Editing an antibody Fv against a Priestia MerR family regulator

The antibody Fv in this study covers a largely β-stranded surface of a MerR family transcriptional regulator from Priestia, together with neighboring loops and part of a helix. Aliphatic side chains on the strands are bordered by acidic residues, and an aromatic patch adjoins them. All structures and binding effects described here are computed, and none has been measured.

Target sequence: MNTVNQFIDVSYHREKDGFEERKKVAKSIMDKELYEQFYPSEKFVYGDSYASVPNDLQLYVQQYDGGQEEVEVIAEFTNHLVIKDENVDDQTHDIIKVSLRKEENKWVVYSIEE

Starting Fv: VH: QVQLQQSGPRLVRPSQTLSLTCAISGDSISSSSAAWSWIRQSPSRGLEWLGRTRYQSKWLDDYAVSVKSRITVNPDTSRNQFTLQLNSVTPEDTALYYCARNNHRLFGSYGSLDYWGQGTLVTVSS VL: QSALTQPASVSGSPGQSITISCTGTSSVAKFLSLASWYQQHPDKAPKVLLYEVIKRASGVSSRFSGSKSGNTASLTISGLQAEDQADYHCSSLAKGLTLVFGGGTKLTVL

Predicted complex (target, then binder):
């Protein structure tokens, strides 16, 4: 559950402040392929006017018999798209399926399905 | 999955109103994860975004400066469609018109048009 | 005059890499981080390739990549194939939540 909370933050919280910290966390909780999909650039490429901020996260763990090595979690949240210079705060209701597997005694996110 | 089907007349007389309809299947026009745009294309101007409507607790619109005084984009929730109305057309409004969806889902962007209608060539001529 | 400037044409041979530039004026420069790229074959609607400069749309080959430096966004196509012959359009958010397109680039694969 903590890994999925971190995943939503580092994947859907996008703004200049905290980018390097979120990138470091993302690298530690995602498999390599997924990490490169979300962080293809070493630098933050967006301007200060744009931000994406996830809020109101709810998590639902699907029943998983005998699958201690893999688990699926449904994440439901409100994502805020903010464009500061234009006074915009549009909101979307997002539901995604997050797939995790156990690697070296910790959970790693390897896939999402929107 | 998502499909946009356009309809409307292909010939419009100068000074009249150009009116086109875009019917949506596979998504809801009132989805907060999307906005709904009209774009046109001509050899002289290329692709030109005209405007959009979007639902954020109420209907909001955004229009290109070049057409702002003449354009209306109207949602129709009962038919899951949206229309373009462009008033007082001239031959310079002759173009291939597209409707398209702005996708705000996941890493949302106002600039991303992920599904497009097939296009309607509209000629403005007397 | 367009707020986004693209070269009118580019060409390359199969297997090569090519890059198409999209340079913004000051009116769009701060929004260029939201740039998108579209591929358009003759008589077809545009198809989104990239959004937010670097992100590939679903089902788009990893041969297509994007970057940004200063006021210029770039689309790079590696391993050029005959089917890549098309028009390529960049777009960006602009003031007032408006969307602007570049003039388009015709890619010829020789």
């Amino acid at each position: 559950m903590n890994t999925v909370n971190q995943f939503i933050d580092v994947s859907y919280h996008r703004e200049k402040d905290g980018f390097e910290e979120r990138k470091k966390v993302a690298k530690s909780i995602m498999d390599k392929e997924l990490y490169e999909q979300f962080y293809p650039s070493e630098k933050f490429v967006y301007g200060d006017s744009y931000a994406s901020v996830p809020n109101d996260l709810q998590l639902y763990v699907q029943q998983y018999d005998g699958g201690q090595e893999e688990v699926e979690v449904i994440a439901e949240f409100t994502n805020h798209l903010v464009i500061k210079d234009e006074n915009v705060d549009d909101q979307t209701h997002d539901i995604i399926k997050v797939s995790l597997r156990k690697e070296e005694n910790k959970w790693v996110v390897y896939s999402i399905e929107e | 999955q998502v499909q946009l089907q356009q309809s409307g007349p292909r010939l419009v007389r100068p000074s009249q109103t150009l009116s086109l309809t875009c019917a949506i299947s596979g998504d809801s026009i009132s989805s907060s994860s999307a906005a709904w745009s009209w774009i046109r294309q001509s050899p002289s101007r290329g692709l030109e975004w005209l405007g959009r409507t979007r639902y954020q607790s109420k209907w909001l619109d955004d229009y290109a400066v070049s057409v702002k005084s003449r354009i209306t984009v109207n949602p129709d929730t009962s038919r899951n469609q949206f229309t373009l109305q462009l008033n007082s057309v001239t031959p310079e409004d002759t173009a291939l018109y597209y409707c398209a969806r702005n996708n705000h889902r996941l890493f949302g962007s106002y600039g991303s048009l992920d599904y497009w209608g097939q296009g309607t060539l509209v000629t403005v001529s007397s | 005059q367009s707020a986004l400037t693209q070269p009118a044409s580019v060409s390359g041979s199969p297997g090569q890499s090519i890059t198409i530039s999209c340079t913004g004026t000051s009116s769009v420069a701060k929004f260029l981080s939201l740039a998108s790229w579209y591929q358009q074959h003759p008589d077809k609607a545009p198809k989104v390739l990239l959004y937010e400069v670097i992100k590939r749309a679903s089902g788009v080959s990893s041969r297509f990549s994007g970057s940004k430096s200063g006021n210029t966004a770039s689309l790079t196509i590696s391993g050029l194939q005959a089917e890549d012959q098309a028009d390529y359009h960049c777009s960006s958010l602009a003031k007032g939540l408006t969307l602007v397109f570049g003039g388009g680039t015709k890619l010829t694969v020789l």

Residues are numbered sequentially along each chain, without an antibody numbering scheme. At the start, heavy-chain R54 forms a salt bridge with target D90, heavy-chain Y110 rests on target L81 and I83, and the light chain covers target P40, Y46 and Y50. Each mutant is made from and compared with the parent, meaning the best design so far.

1. Heavy-chain R54Q and R105Y make predicted binding much weaker. In the parent, R54 of CDR-H2 pairs with target D90, while R105 of CDR-H3 only grazes target D94. Glutamine cannot supply the charge for that salt bridge, a plausible cause of the loss, although the mutant cannot be placed reliably on the target. The parent is kept.

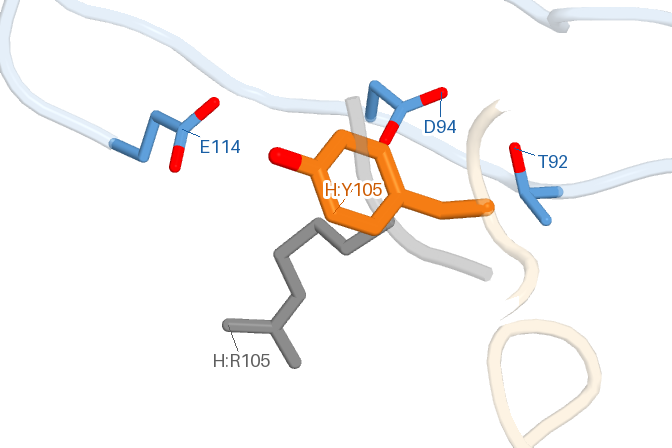
Heavy-chain R105Y overlaid on the parent's pose, with the old side chain gray, the new one orange, and target T92, D94 and E114 blue. Each close-up shows one of several predicted models, with close polar atoms joined by dashes; the description keeps to bonds found in a majority of the models.

2. With heavy-chain S32H and R54N, predicted affinity decreases sharply. S32 of CDR-H1 only brushes target Q91, T92 and H93, and the mutant yields no dependable complex. This mutant and the previous one both neutralize heavy-chain position 54, suggesting that its charge beside target D90 matters, though neither isolates it.

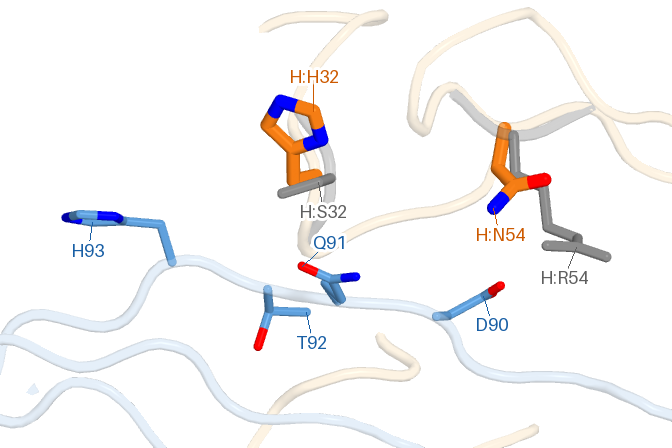
Heavy-chain S32H and R54N overlaid on the parent's pose, beside target D90, Q91, T92 and H93.

3. Heavy-chain Q56L with light-chain G96Y is strongly disfavored by the calculation. Q56 of CDR-H2 lies against target D90 and hydrogen bonds to the backbone of target Q91, which a leucine side chain cannot do. G96 of CDR-L3 bonds through its backbone to target E86, and tyrosine may crowd that approach. The mutant's geometry is too uncertain to confirm either idea.

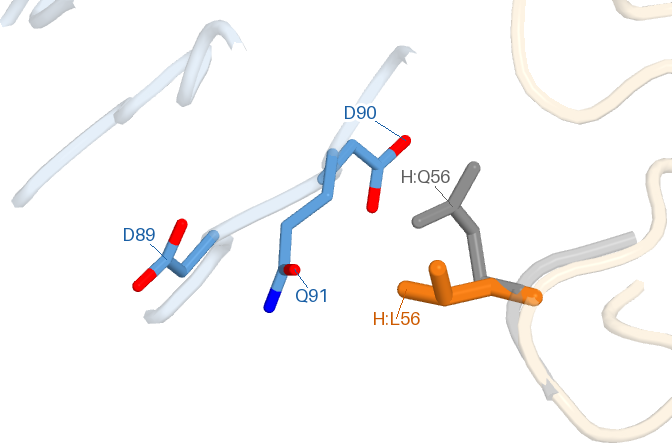
Heavy-chain Q56L overlaid on the parent's pose, near target D89, D90 and Q91.

4. Light-chain G96D and L97V decrease predicted affinity. No trustworthy pose emerges, but the parent's contacts suggest reasons. Aspartate would put a negative charge beside target E86, and valine may be too short to reach target V88 as leucine does. The starting design remains the parent.

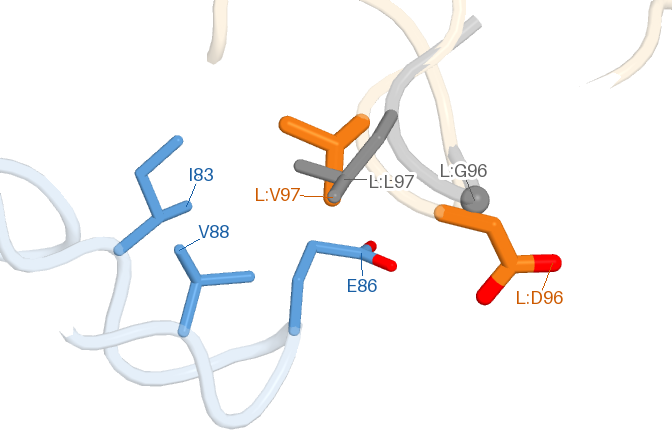
Light-chain G96D and L97V overlaid on the parent's pose, with target I83, E86 and V88.

5. Heavy-chain S33N and Q56R make predicted binding stronger. Where serine in CDR-H1 scarcely reaches the target, N33 lies against target T92 and hydrogen bonds to target D94. R56 also meets T92, giving up glutamine's contacts with target D90 and Q91. Elsewhere, heavy-chain S32 gains packing on target H93, and light-chain K30 loses its salt bridge to target D85. The longer reach of asparagine may suit this polar strand, but the gain belongs to the pair. This mutant becomes the parent.

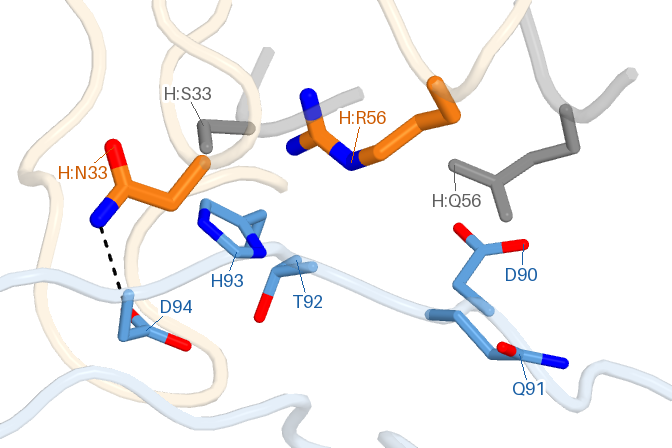
Heavy-chain S33N and Q56R beside target residues D90 through D94.

6. Predicted binding is much weaker with heavy-chain F107M and light-chain L34R. In the parent, F107 of CDR-H3 covers target Y50, A51, S52 and L81, while L34 of CDR-L1 sits against target Y46 and Y50. The mutant has no reliable placement. Losing a flat ring and bringing a charge onto this largely nonpolar surface could each be costly.

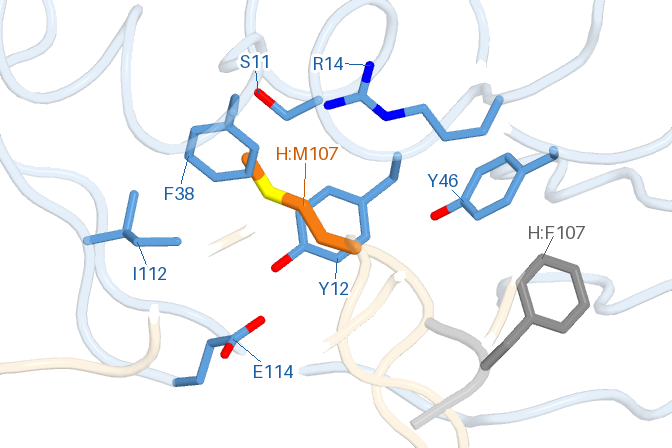
Heavy-chain F107M overlaid on the parent's pose, with target Y12, R14, F38 and Y46 among the residues drawn.

7. Heavy-chain N33F and R105T are strongly disfavored by the calculation. Phenylalanine cannot reproduce the hydrogen bond from N33 to target D94, and threonine cannot maintain the salt bridge that R105 makes with target E114 in this parent. Both acids probably lose a partner, although the modelled complex is uncertain.

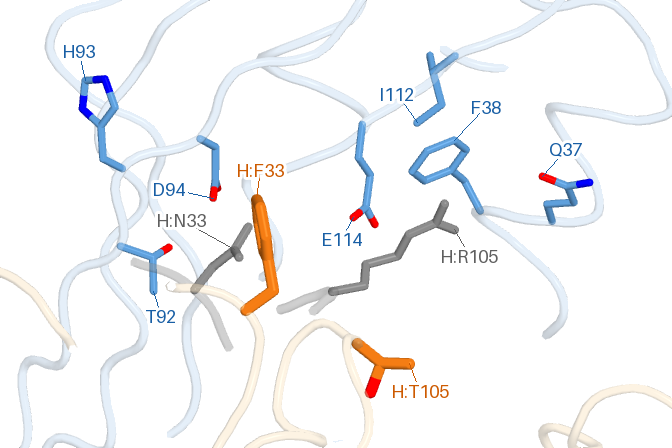
Heavy-chain N33F and R105T, with target residues including T92, H93, D94 and E114.

8. Combining heavy-chain R105V with light-chain K30M greatly decreases predicted affinity. Valine offers no charge to target E114. K30 of CDR-L1 bonds to target Y50 through its backbone, which methionine could also do, but the edit removes a positive charge near the acidic target loop carrying D85 and E86. Without a credible pose, poorer charge complementarity remains an inference.

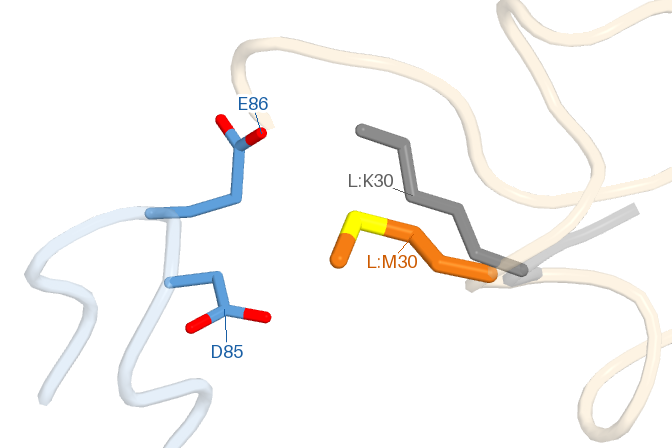
Light-chain K30M near target D85 and E86.

9. With heavy-chain R56Q and light-chain K55F, predicted affinity increases. K55 of CDR-L2 hydrogen bonds to target Y46 but sits close to the like charge of target R14. Phenylalanine removes that repulsion and settles against target F38 and P40, nonpolar partners well suited to a ring. The restored heavy-chain Q56 contacts target D90 and regains its hydrogen bond to the target Q91 backbone, so either edit may contribute. Both pass into the new parent.

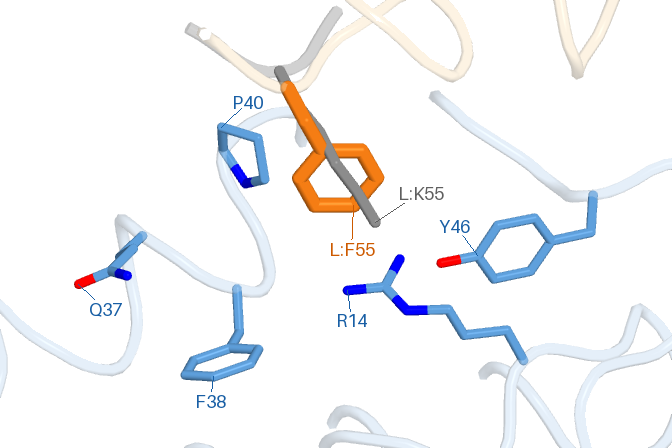
Light-chain K55F among target R14, Q37, F38, P40 and Y46.

10. Heavy-chain R105S and light-chain S33G give weaker predicted binding. In this parent, R105 lies along target D94 and E114 and forms a salt bridge with D94, whereas serine only just reaches E114. In CDR-L1, glycine gives up serine's packing against target F44, and light-chain I54 loses F44 too. New contacts elsewhere, such as heavy-chain L106 on target F38, apparently do not compensate.

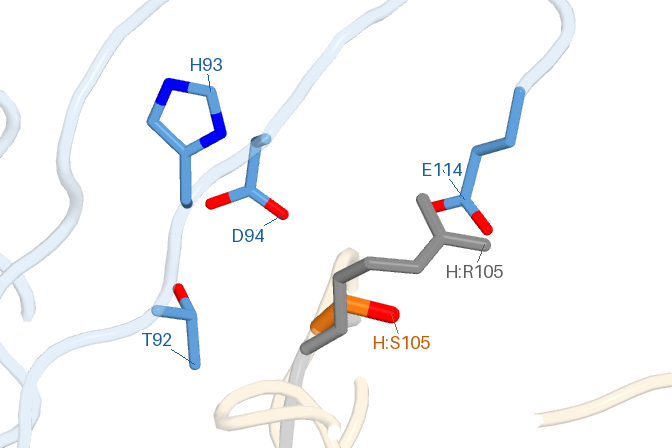
Heavy-chain R105S near target T92, H93, D94 and E114.

11. Heavy-chain Q56R with light-chain G96N is disfavored by the calculation. R56 makes a salt bridge with target D90 and keeps the hydrogen bond to the target Q91 backbone, which looks useful. However, N96 loses the backbone hydrogen bond to target E86, and light-chain S33 and V53 both lose their packing on target F44. These light-chain losses are the likelier explanation.

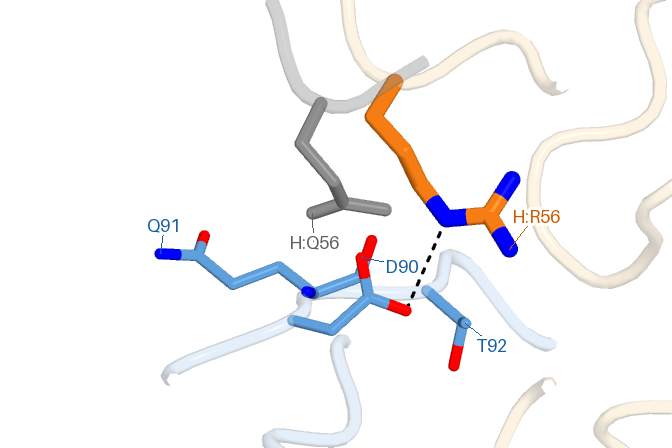
Heavy-chain Q56R beside target D90, Q91 and T92.

12. After heavy-chain H104Q and R105Y, predicted affinity decreases. H104 of CDR-H3 rests on target L81, but glutamine finds no lasting contact. Tyrosine at position 105 merely skims target D94 and E114, without arginine's salt bridge. The loop thus appears to lose both nonpolar packing and charge pairing, and the parent is unchanged.

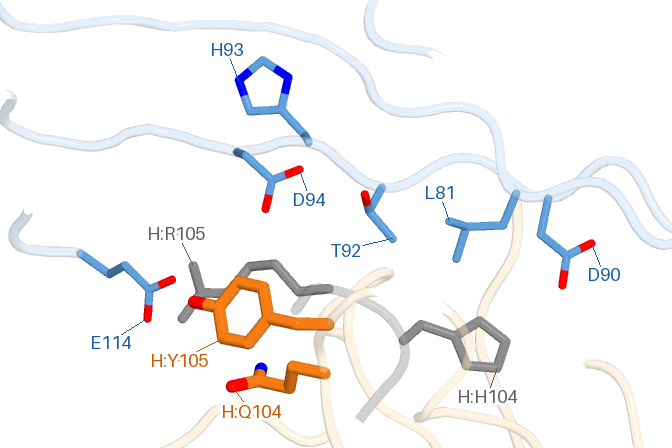
Heavy-chain H104Q and R105Y, with target residues including L81, D90, D94 and E114.

13. Heavy-chain Q56H and light-chain S33F make predicted binding far weaker. Histidine may not reproduce glutamine's fit against target D90 and Q91. The small light-chain S33 already contacts target F44, so a phenyl ring there could overfill the space. Neither explanation can be checked, because the mutant's position on the target is unresolved.

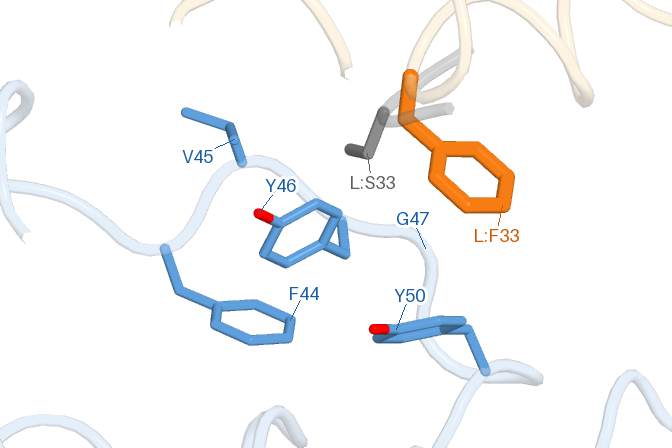
Light-chain S33F among target F44, V45, Y46, G47 and Y50.

14. Heavy-chain Q56R with light-chain L97Y is favored by the calculation. Y97 of CDR-L3 keeps leucine's packing on target I83 and V88, leaves target E86, and reaches target D90 with a hydrogen bond. R56 trades its bond to the target Q91 backbone for a salt bridge to D90. Heavy-chain Y110 in turn leaves D90 to lie against target Y50 and bond to the backbones of target A51 and V82. Since Q56R also occurs in the disfavored mutant 11, its partner edit seems to matter: tyrosine suits a boundary between nonpolar and acidic surface. This mutant becomes the parent.

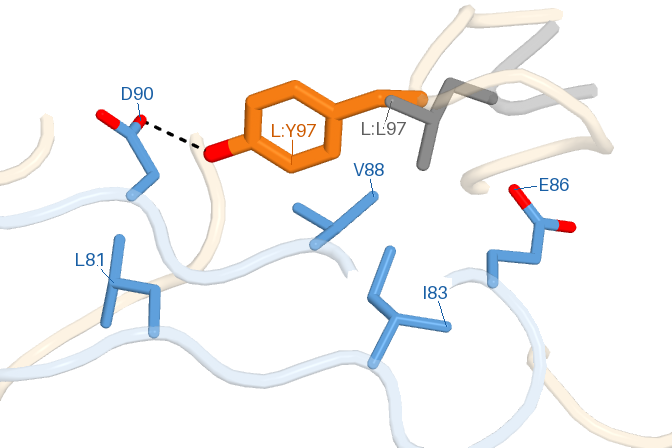
Light-chain L97Y with target L81, I83, E86, V88 and D90.

15. Light-chain L34F and E52T cause a large decrease in predicted affinity. F34 touches target Y46 and I83 as well as leucine's partner, target Y50, while position 52 in CDR-L2 makes only glancing contact before and after. These local changes do not explain the result. The larger ring may disturb CDR-H3, since heavy-chain H104 loses target L81, and heavy-chain Y110 loses target Y50 and its bond to the target A51 backbone.

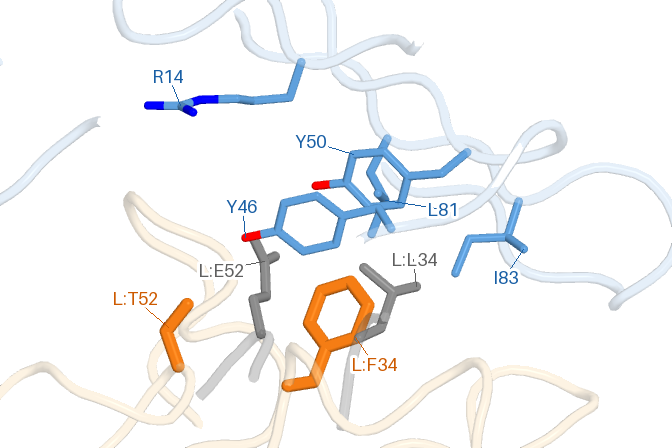
Light-chain L34F and E52T with target R14, Y46, Y50, L81 and I83.

16. With heavy-chain F107D and light-chain F55Q, predicted binding is much weaker. Both parental rings lie against target F38, and F55 also covers target P40. Aspartate makes no persistent contact and glutamine only brushes the surface, suggesting that polar side chains suit this patch poorly. Heavy-chain H104 and Y110 again lose contacts, and the parent is retained.

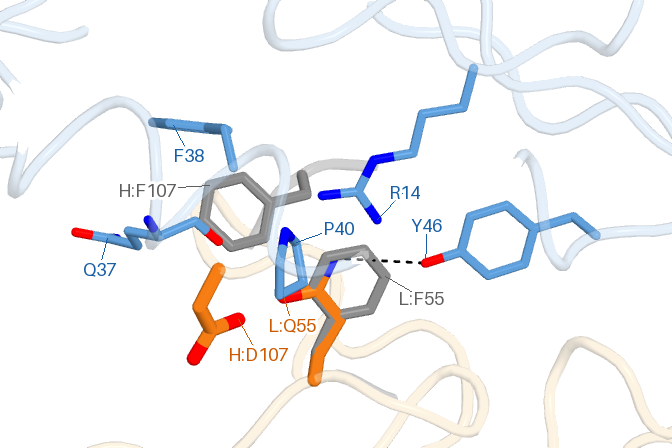
Heavy-chain F107D and light-chain F55Q, with the parent overlaid on the mutant's pose near target R14, Q37, F38, P40 and Y46.

The best design overall is mutant 14, which differs from the start by heavy-chain S33N and Q56R and light-chain K55F and L97Y. Its predicted binding is much stronger than that of the starting design, and its interface is modelled with moderate confidence.

Final Fv: VH: QVQLQQSGPRLVRPSQTLSLTCAISGDSISSSNAAWSWIRQSPSRGLEWLGRTRYRSKWLDDYAVSVKSRITVNPDTSRNQFTLQLNSVTPEDTALYYCARNNHRLFGSYGSLDYWGQGTLVTVSS VL: QSALTQPASVSGSPGQSITISCTGTSSVAKFLSLASWYQQHPDKAPKVLLYEVIFRASGVSSRFSGSKSGNTASLTISGLQAEDQADYHCSSLAKGYTLVFGGGTKLTVL

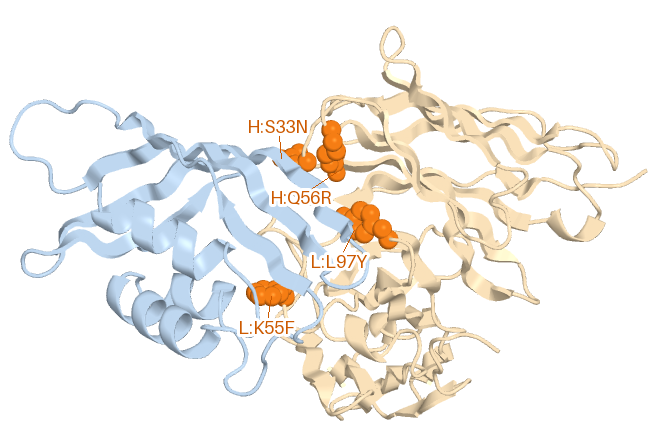
The final complex, with the target pale blue, the Fv pale orange, and side chains that differ from the start shown as orange spheres.

On this target, the predictions favor positive charges and hydrogen bond donors along the acidic strand: heavy-chain R54 and R56 and light-chain Y97 around target D90, and heavy-chain N33 beside target H93 and D94. Glutamine also serves at heavy-chain position 56. The nonpolar surface favors rings and aliphatic groups, with heavy-chain F107 and light-chain F55 on target F38, heavy-chain H104 and Y110 on target L81, light-chain L34 on target Y50, and light-chain Y97 on target I83 and V88.

The calculation disfavors mutants that neutralize heavy-chain R54 or R105, although R105 changes partners and is not a principal contact in the final model. It also disfavors those that replace light-chain G96, put bulkier residues at light-chain positions 33 and 34, or make the partners of target F38 polar. Because every mutant carries paired edits, these preferences for individual positions are inferences.